# Mutating a minibinder against a Bacteroides 4'-phosphopantetheinyl transferase

A lone tryptophan sat among the charged and nonpolar side chains of the binding site on the target, a 4'-phosphopantetheinyl transferase superfamily protein from Bacteroides sp. All structures and binding changes described here came from computational prediction, and none was observed in an experiment.

Target sequence: MKLIFELDNIKIWGEEICLQPDEPMRAAEQRTAAEMVRSIFGPDFAIDHNTDGAPEVHGTGAEISVSHGAGMVIIAVAPEGHHIGVDIEAPRPQLQRVARRFVSADDSASLSLLQLWTGKEAAFKAAGISGLYISDIPITGSGSSAVAHLPDGRLLSVHYHDMPERSLIALAEGGDGSPAGSKP

Starting binder: MSEDDREVFIDYARVVNGKIFDYVITEIGENTYRMDVKPGAKSKKPFIATWNVKTDEVTIKPA

This is the structural model for those sequences.
């Protein structure tokens, strides 16, 4: 397990998924995430899901976001009360076929399809809005200063981190006026 | 269905739901597929997606 990057008080941890014989990928992803939580927080901690289905680790004073892709599990860790979402994606040609379903007219033309997809998925996780589609989340700015626009008027900072083989991590985090107690 | 088409169909479901955990894809006609989805996050209810690969028509409705 490696610390991939850190932004202010948010840490992004990553671990490669090693499939066991006859193990389904989803089981390997869940096992890898559980191992990472024990390494980050200690042997008595586990991932639970709240009533909204978002992952939590109780008793840590931390917020988490979990994503798997590009042969990895990543876990973002932030202080309690932060609104965070993380997504990791490998490049794939299928995004061209899907583009008309998620690209908004308000999206920055300087962002790639992979940046837009990954950023919107991260922002979707951070938003905690019922009934939200990623097509409802325009991303403006550039890769160094991108901003996701939520339908409720909140703004989320979107941070991109390049991974090997052109894979990409997006971290979406907090904005002004976020409601107290909102979940990602 | 091809693996590329399967990945596109999964991405269509992710556009409206975010992460999906439990789903079943069945062929319901020539070039027409159905996905029964149980969303794992965001308190979303189960939904049904349909997709005609040739026309690219997609529908999403509650289960």
């Amino acid at each position: 397990m490696k610390l991939i990057f850190e932004l202010d008080n948010i840490k992004i941890w990553g671990e490669e998924i090693c499939l066991q014989p006859d193990e389904p990928m989803r089981a390997a992803e869940q096992r890898t995430a559980a191992e990472m939580v024990r390494s980050i927080f200690g042997p008595d901690f586990a991932i639970d899901h709240n009533t909204d289905g978002a992952p939590e680790v109780h008793g840590t004073g931390a917020e988490i976001s979990v994503s798997h892709g590009a042969g990895m599990v990543i876990i973002a860790v932030a202080p309690e009360g932060h609104h965070i979402g993380v997504d990791i994606e490998a490049p794939r040609p299928q995004l061209q076929r899907v583009a008309r379903r998620f690209v908004s007219a308000d999206d920055s033309a300087s962002l790639s399809l992979l940046q837009l997809w990954t950023g919107k998925e991260a922002a979707f996780k951070a938003a905690g809005i019922s009934g939200l589609y990623i097509s409802d989340i325009p991303i403006t700015g550039s890769g160094s200063s991108a901003v996701a626009h939520l339908p409720d008027g909140r703004l989320l900072s979107v941070h991109y981190h390049d991974m090997p083989e052109r894979s990409l991590i997006a971290l979406a985090e907090g904005g002004d006026g976020s409601p107290a107690g909102s979940k990602p | 269905m091809s693996e590329d088409d399967r990945e596109v169909f999964i991405d269509y479901a992710r556009v409206v739901n975010g992460k999906i955990f439990d789903y079943v894809i069945t062929e319901i006609g020539e070039n027409t597929y159905r996905m029964d989805v149980k969303p794992g996050a965001k308190s979303k209810k189960p939904f049904i997606a349909t997709w005609n690969v040739k026309t690219d028509e997609v529908t999403i409705k509650p289960a």

The 63-residue binder laid its first helix across the target's Trp117 and Val98, with loops and strands adding contacts farther out. Each step mutated the template, meaning the best design so far, and was ranked against it on predicted binding.

## 1. D4P + F21Q

The binder's helical Asp4 hydrogen-bonded to the target's Gln94, while Phe21, in the first strand, met the target's Arg26 through packing and a backbone hydrogen bond. The variant ranked far lower. It could not be placed reliably on the target, so the cause was uncertain, though losing either the carboxylate or the ring may have contributed.

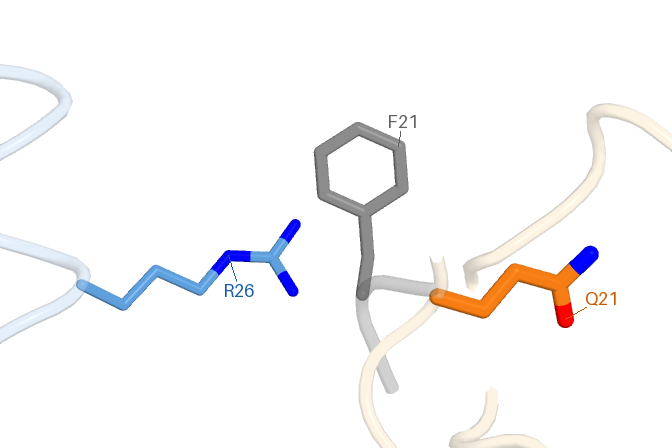
F21Q near the target's Arg26, with the variant laid onto the template's pose; in close-ups, old side chains are gray, new ones orange and target residues blue. Dashes in these pictures mark polar contacts in a single prediction; the text follows the consensus of the predictions, so the two can differ.

## 2. E7R + R14L

On the binder's helix, Glu7 hydrogen-bonded to the target's Gln94. Arg14 formed salt bridges with the target's Glu89 and Glu121 and lay against Trp117, close to the like-charged Arg92. This pair ranked far below the template. No dependable binding geometry emerged. Leucine could not pair with the acids, and the new arginine may have been repelled by nearby target arginines.

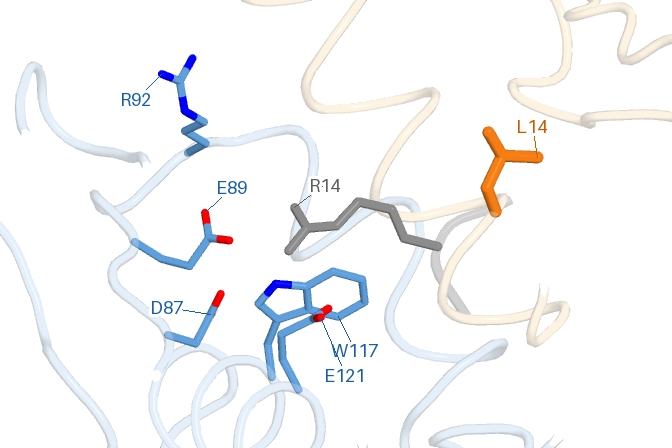
R14L beside the target's Asp87, Glu89, Arg92, Trp117 and Glu121.

## 3. D22A + K44R

The binder's Asp22, in the first strand, made a salt bridge with the target's Arg26, and Lys44, in a loop, grazed the target's Phe124. The design ranked lower. Ala22 held no lasting contact, while Arg44 hydrogen-bonded to the backbone of the target's Asp52. That bond perhaps failed to repay the lost charge pair.

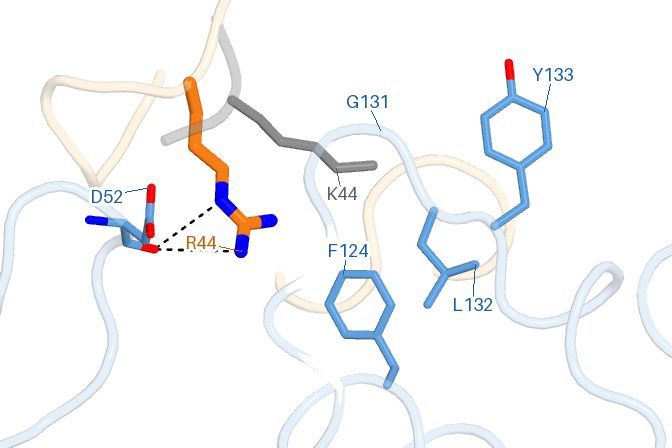
K44R with the target's Asp52, Phe124, Gly131, Leu132 and Tyr133.

## 4. Y12R + N17D

Tyr12 of the binder's helix rested on the target's Val98 and Arg101, and Asn17 only brushed the target's Phe124. The ranking fell a long way, and the binder's position became uncertain. An arginine facing the target's Arg101 plausibly caused repulsion, although the new aspartate could also have been responsible.

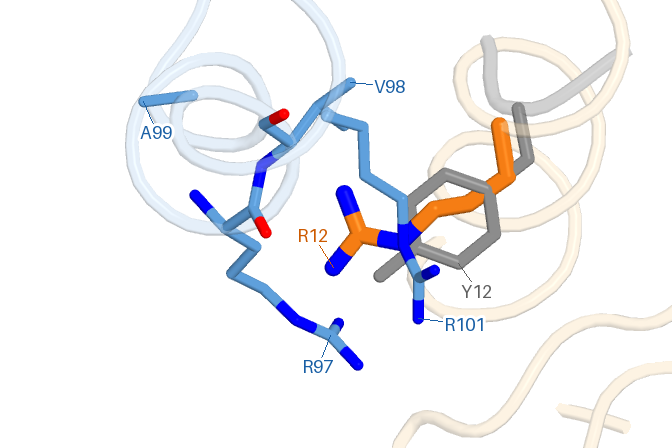
Y12R laid onto the template's pose, near the target's Arg97, Val98, Ala99 and Arg101.

## 5. D11L + V15I

Midway along the binder's helix, Asp11 paired with the target's Arg92 and lay against Val98 and Trp117. Val15 touched the target's Arg101, Trp117 and Ile134, sharing a backbone hydrogen bond with Ile134. The variant ranked higher and became the template.

Leu11 nestled among the target's Arg92, Gln94, Leu95, Val98 and Trp117, and Ile15 kept the valine's contacts while reaching Phe102. The binder's Glu7 took over the salt bridge to Arg92. The mutations probably filled a nonpolar patch better, outweighing reduced contact from the binder's Lys19 and Asp56.

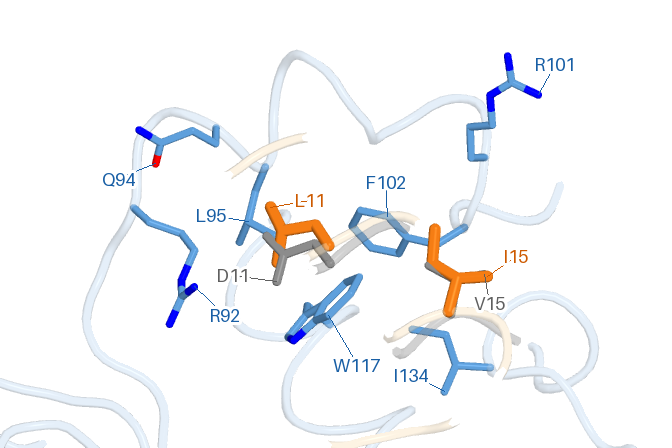
D11L + V15I among the target's Arg92, Gln94, Leu95, Arg101, Phe102, Trp117 and Ile134.

## 6. I10L + I15V

The binder's helical Ile10 had no persistent target contact, whereas Ile15 touched the target's Arg101, Phe102, Trp117 and Ile134. This design ranked lower. Leu10 also stayed clear of the target, and Val15 kept the backbone bond but fell short of Arg101 and Phe102. Isoleucine's extra carbon probably mattered, though an indirect effect of I10L remained possible.

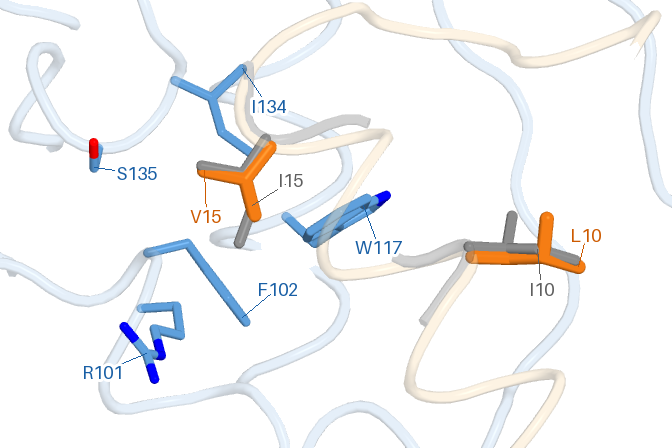
I10L + I15V with the target's Arg101, Phe102, Trp117, Ile134 and Ser135.

## 7. N17A + S43T

The binder's Asn17 skimmed the target's Phe124, and Ser43, in a loop, sat against the target's Thr51 and hydrogen-bonded to its backbone. The ranking was essentially unchanged, and the template was kept. Ala17 still skimmed Phe124, while Thr43 only grazed the target from Asn50 to Gly53. The serine's hydrogen bond appeared dispensable.

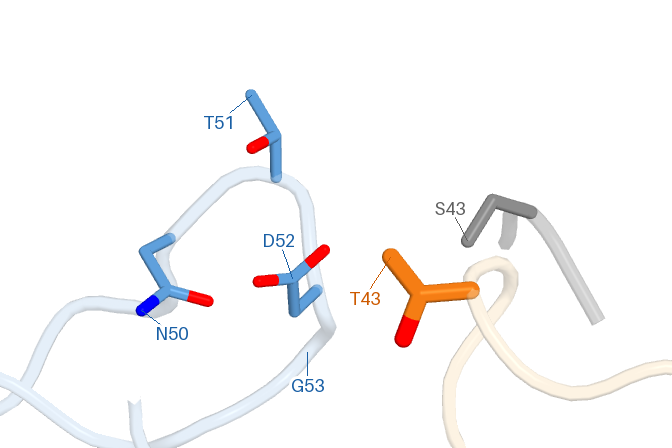
S43T beside the target's Asn50, Thr51, Asp52 and Gly53.

## 8. R14P + F21W

The binder's Arg14 bridged the target's Glu89 and Glu121 next to Trp117, and Phe21 leaned on the target's Arg26. The variant ranked much lower. Pro14 still touched Trp117 and Trp21 still touched Arg26, but the salt bridges were gone. Losing the charge was a likely cause, and proline may also have distorted the helix.

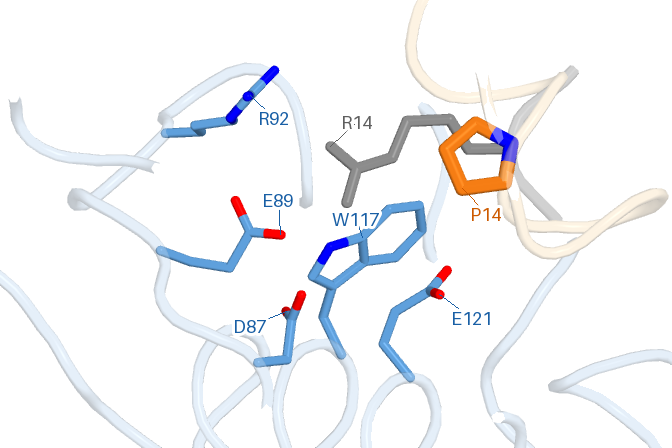
R14P with the target's Asp87, Glu89, Arg92, Trp117 and Glu121.

## 9. K19Q + W51N

Lys19, in the loop after the binder's helix, lightly touched the target's His68 and Asp87. Trp51, in the binder's third strand, grazed the target's Arg97. Together the mutations ranked far lower.

Gln19 made no stable contact, and Asn51 still grazed Arg97. The binder's Asp56 gained a salt bridge to Arg97, but its Ile15 left the target's Ile134 for Val98, breaking the backbone bond. This suggested a shifted helix, perhaps because the tryptophan had supported the binder's fold.

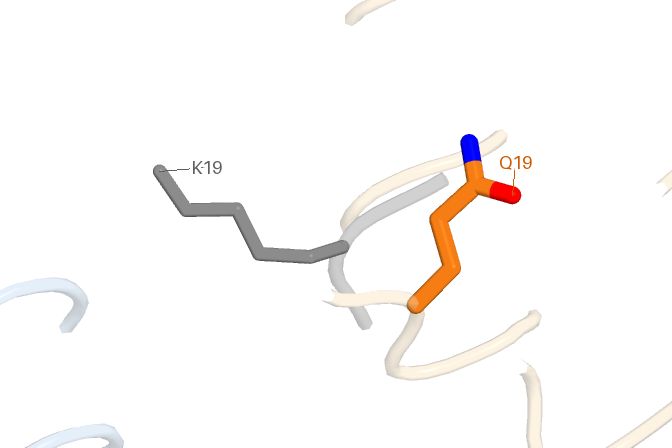
K19Q with the old binder laid onto the new pose and no target residue near enough to draw.

## 10. A41R + D56Y

The binder's loop residue Ala41 lay at the fringe of the target's Asp52 and Gly53. Asp56, in the fourth strand, formed salt bridges with the target's Arg100 and Arg101. The result ranked well below the template, a large drop. Arg41 found no regular partner, Tyr56 merely brushed Arg97 and Arg101, and the binder's Ile15 again lost the target's Ile134. Removing an acid from this basic surface may have loosened the pose.

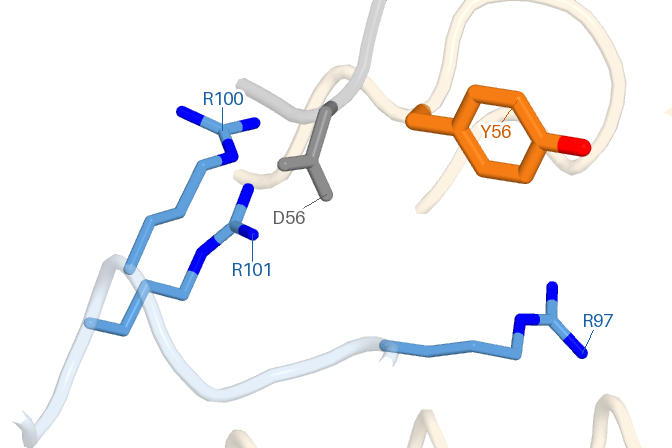
D56Y near the target's Arg97, Arg100 and Arg101.

## 11. K19P + A41P

These binder loop residues made only faint contact, Lys19 with the target's His68 and Asp87, and Ala41 with its Asp52 and Gly53. The double mutant ranked higher and was carried forward as the template.

Pro19 settled against the target's Phe124 and Lys125, and Pro41 against its His49. The binder's Lys42 gained a salt bridge to the target's Asp48, and Phe21 recovered its backbone bond to Arg26. Proline restricts the backbone, so the loops may have been held in shapes that suited the target. The mutations' separate shares were unknown.

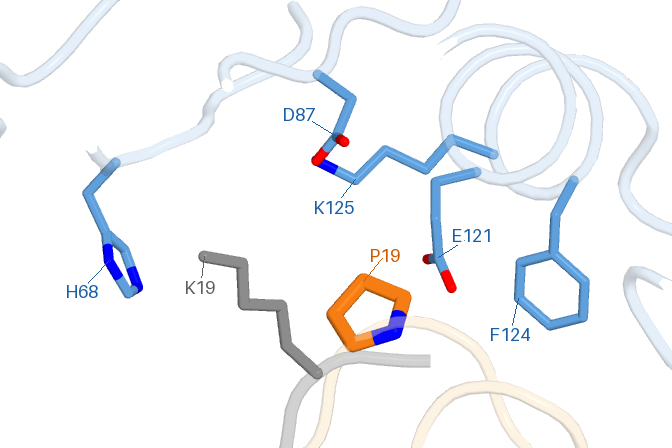
K19P with the target's His68, Asp87, Glu121, Phe124 and Lys125.

## 12. D4N + I20M

In this template, the binder's Asp4 hydrogen-bonded to the target's Gln94 and formed a salt bridge with Arg97. Ile20, in a loop, just reached the target's Arg26. The variant ranked lower. Asn4 touched Gln94 and hydrogen-bonded to Arg97, while Met20 grazed the target's His68. The neutral amide was probably a weaker partner for arginine than the carboxylate.

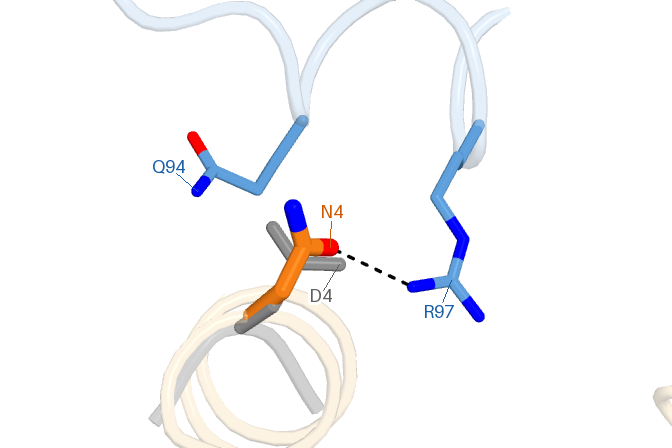
D4N beside the target's Gln94 and Arg97.

## 13. R14A + I15V

The binder's Arg14 now paired with the target's Asp87 as well as Glu89 and Glu121, and Ile15 occupied the patch around Phe102 and Trp117. A far lower ranking followed. Ala14 touched only Trp117, Val15 lost Phe102, and the binder's Asp56 lost its salt bridge to the target's Arg101. Since I15V had accompanied a smaller drop in step 6, the missing arginine was likely the greater cost.

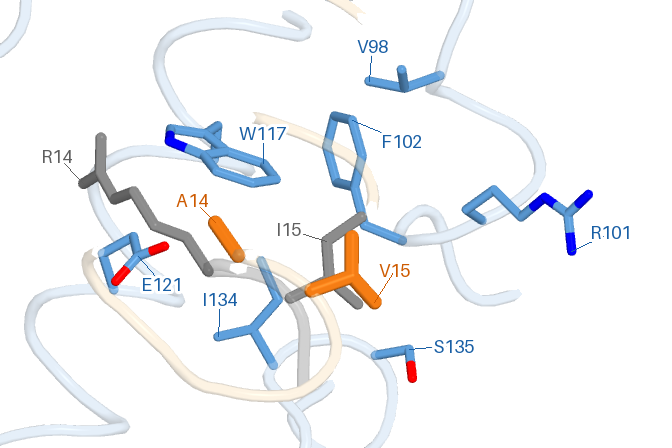
R14A + I15V with the target's Val98, Arg101, Phe102, Trp117, Glu121, Ile134 and Ser135.

## 14. D4L + V16I

On the binder's helix, Asp4 engaged the target's Gln94 and Arg97, and Val16 rested on its Tyr133. This combination ranked far lower. Leu4 touched Gln94 without any polar bond, and Ile16 hardly reached Tyr133. The binder's Arg14 lost the target's Asp87, and Ile15 moved from Ile134 toward Val98. Either the lost charge or the added bulk could have displaced the helix.

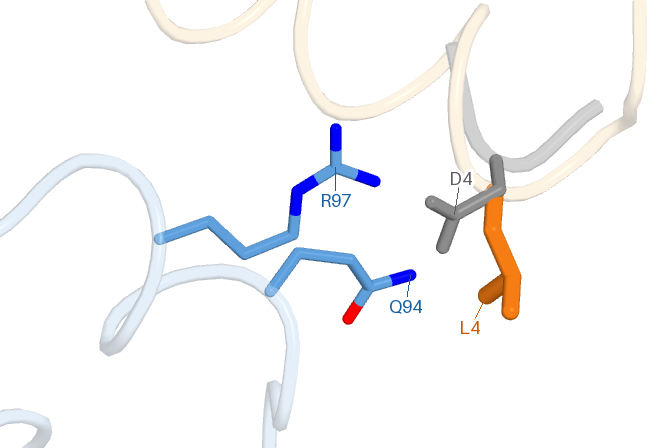
D4L beside the target's Gln94 and Arg97.

## 15. D5N + Y12F

The binder's helical Asp5 formed a salt bridge with the target's Arg97. Tyr12 lay against the target's Val98 and Arg101 and hydrogen-bonded to the latter. Though chemically conservative, the pair ranked much lower. Asn5 offered Arg97 only a hydrogen bond, and Phe12 kept only its packing against Arg101. The binder's Arg14 and Ile15 again lost Asp87 and Ile134, respectively. Neutralizing Asp5 was a plausible cause, but the tyrosine's hydroxyl was removed at the same time.

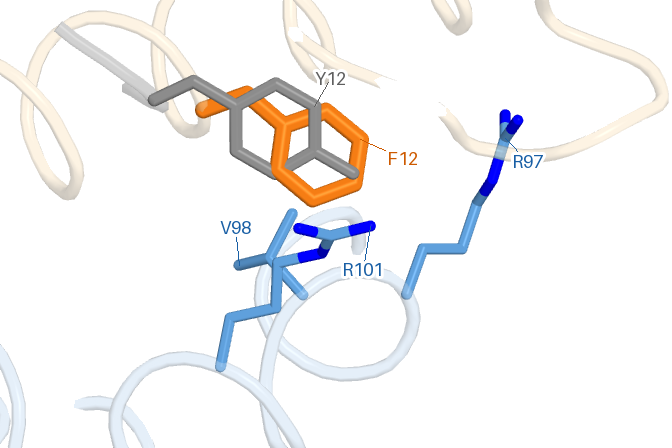
Y12F with the target's Arg97, Val98 and Arg101.

## 16. D4A + W51Y

The binder's Asp4 bonded to the target's Gln94 and Arg97, while its Trp51 made glancing contact with Arg97. The design ranked far beneath the template. Ala4 scarcely reached either partner. Tyr51 gained a hydrogen bond to Arg97, but the backbone bond from the binder's Ile15 to the target's Ile134 broke, as did its Lys42 salt bridge to Asp48. The new bond apparently could not offset losing the acid, the larger ring, or both.

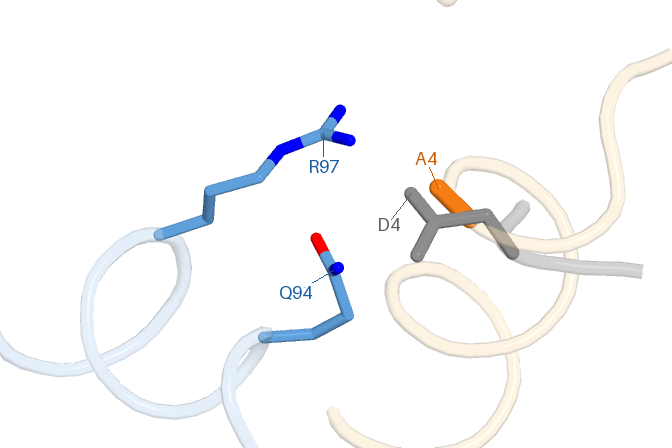
D4A beside the target's Gln94 and Arg97.

## 17. D5I + W51Y

Both binder residues faced the target's Arg97, Asp5 through a salt bridge and Trp51 through a light touch. The mutations ranked far lower. Ile5 made no sustained contact, and Tyr51 again hydrogen-bonded to Arg97. The binder's Ile15 lost its backbone bond, Val16 left the target's Tyr133, and Pro19 left its Lys125. Changes near the start of the helix seemed to have unseated its far end.

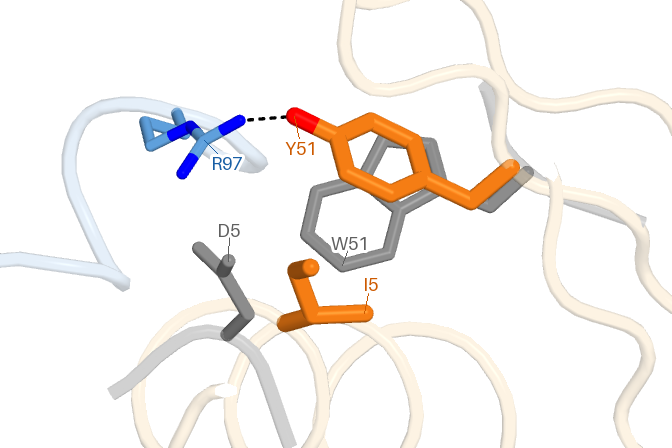
D5I + W51Y near the target's Arg97, with the old binder laid onto the new pose.

## 18. Y12Q + S43T

The binder's Tyr12 contacted the target's Val98 and Arg101, and its Ser43 rested on the target's Thr51. The variant ranked about level with the template, which was retained.

Gln12 still lay against Arg101, while Thr43 had no regular contact. The binder's Pro41 and Lys42 lost the target's His49 and Asp48, but its Lys44 met Thr51 and Gly53, and its Lys45 hydrogen-bonded to Ser130. An aromatic ring at position 12 therefore seemed unnecessary, although the new loop contacts may have masked a cost.

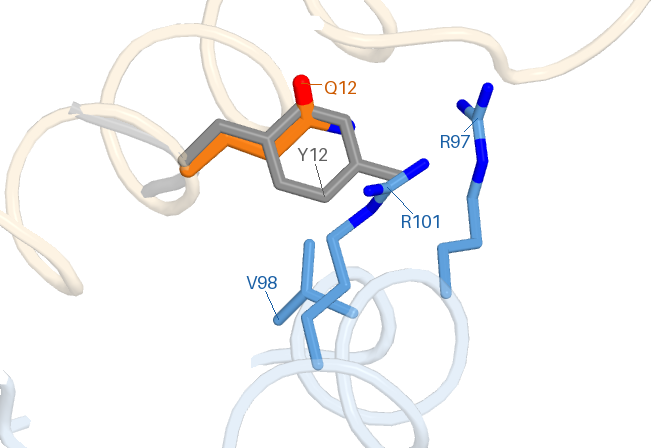
Y12Q with the target's Arg97, Val98 and Arg101.

## The best design and what the target wanted

The best design was the template from step 11, carrying D11L + V15I + K19P + A41P. It ranked higher than the starting binder, and its interface was predicted with confidence.

Final binder: MSEDDREVFILYARIVNGPIFDYVITEIGENTYRMDVKPGPKSKKPFIATWNVKTDEVTIKPA

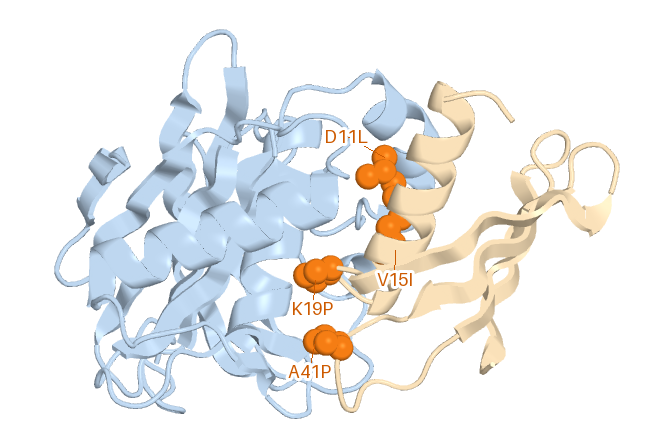
The whole final complex, with the target pale blue, the binder pale orange and side chains differing from the start as orange spheres.

The predictions favored a helix with a nonpolar center and complementary charges around it. Leucine at binder position 11 and isoleucine at 15 covered the target's Val98, Phe102 and Trp117, with position 15 also bonding to the backbone of Ile134. The binder's Arg14 met the target's Asp87, Glu89 and Glu121. Acids at binder positions 4 and 5 faced the target's Arg97, while those at 7 and 56 faced Arg92 and Arg101. Prolines at 19 and 41 were favored together in the loops, and Gln12, Ala17 and Thr43 were tolerated.

Because mutations came in pairs, the warnings were inferences. The predictions argued against removing the binder's Arg14 or its interface acids, shortening Ile15, placing positive charge opposite the target's arginines, or putting proline in the helix. Every variant replacing the binder's Trp51 also ranked far lower, despite its scant target contact. Loss of the backbone bond to the target's Ile134 was a recurring sign of much weaker predicted binding.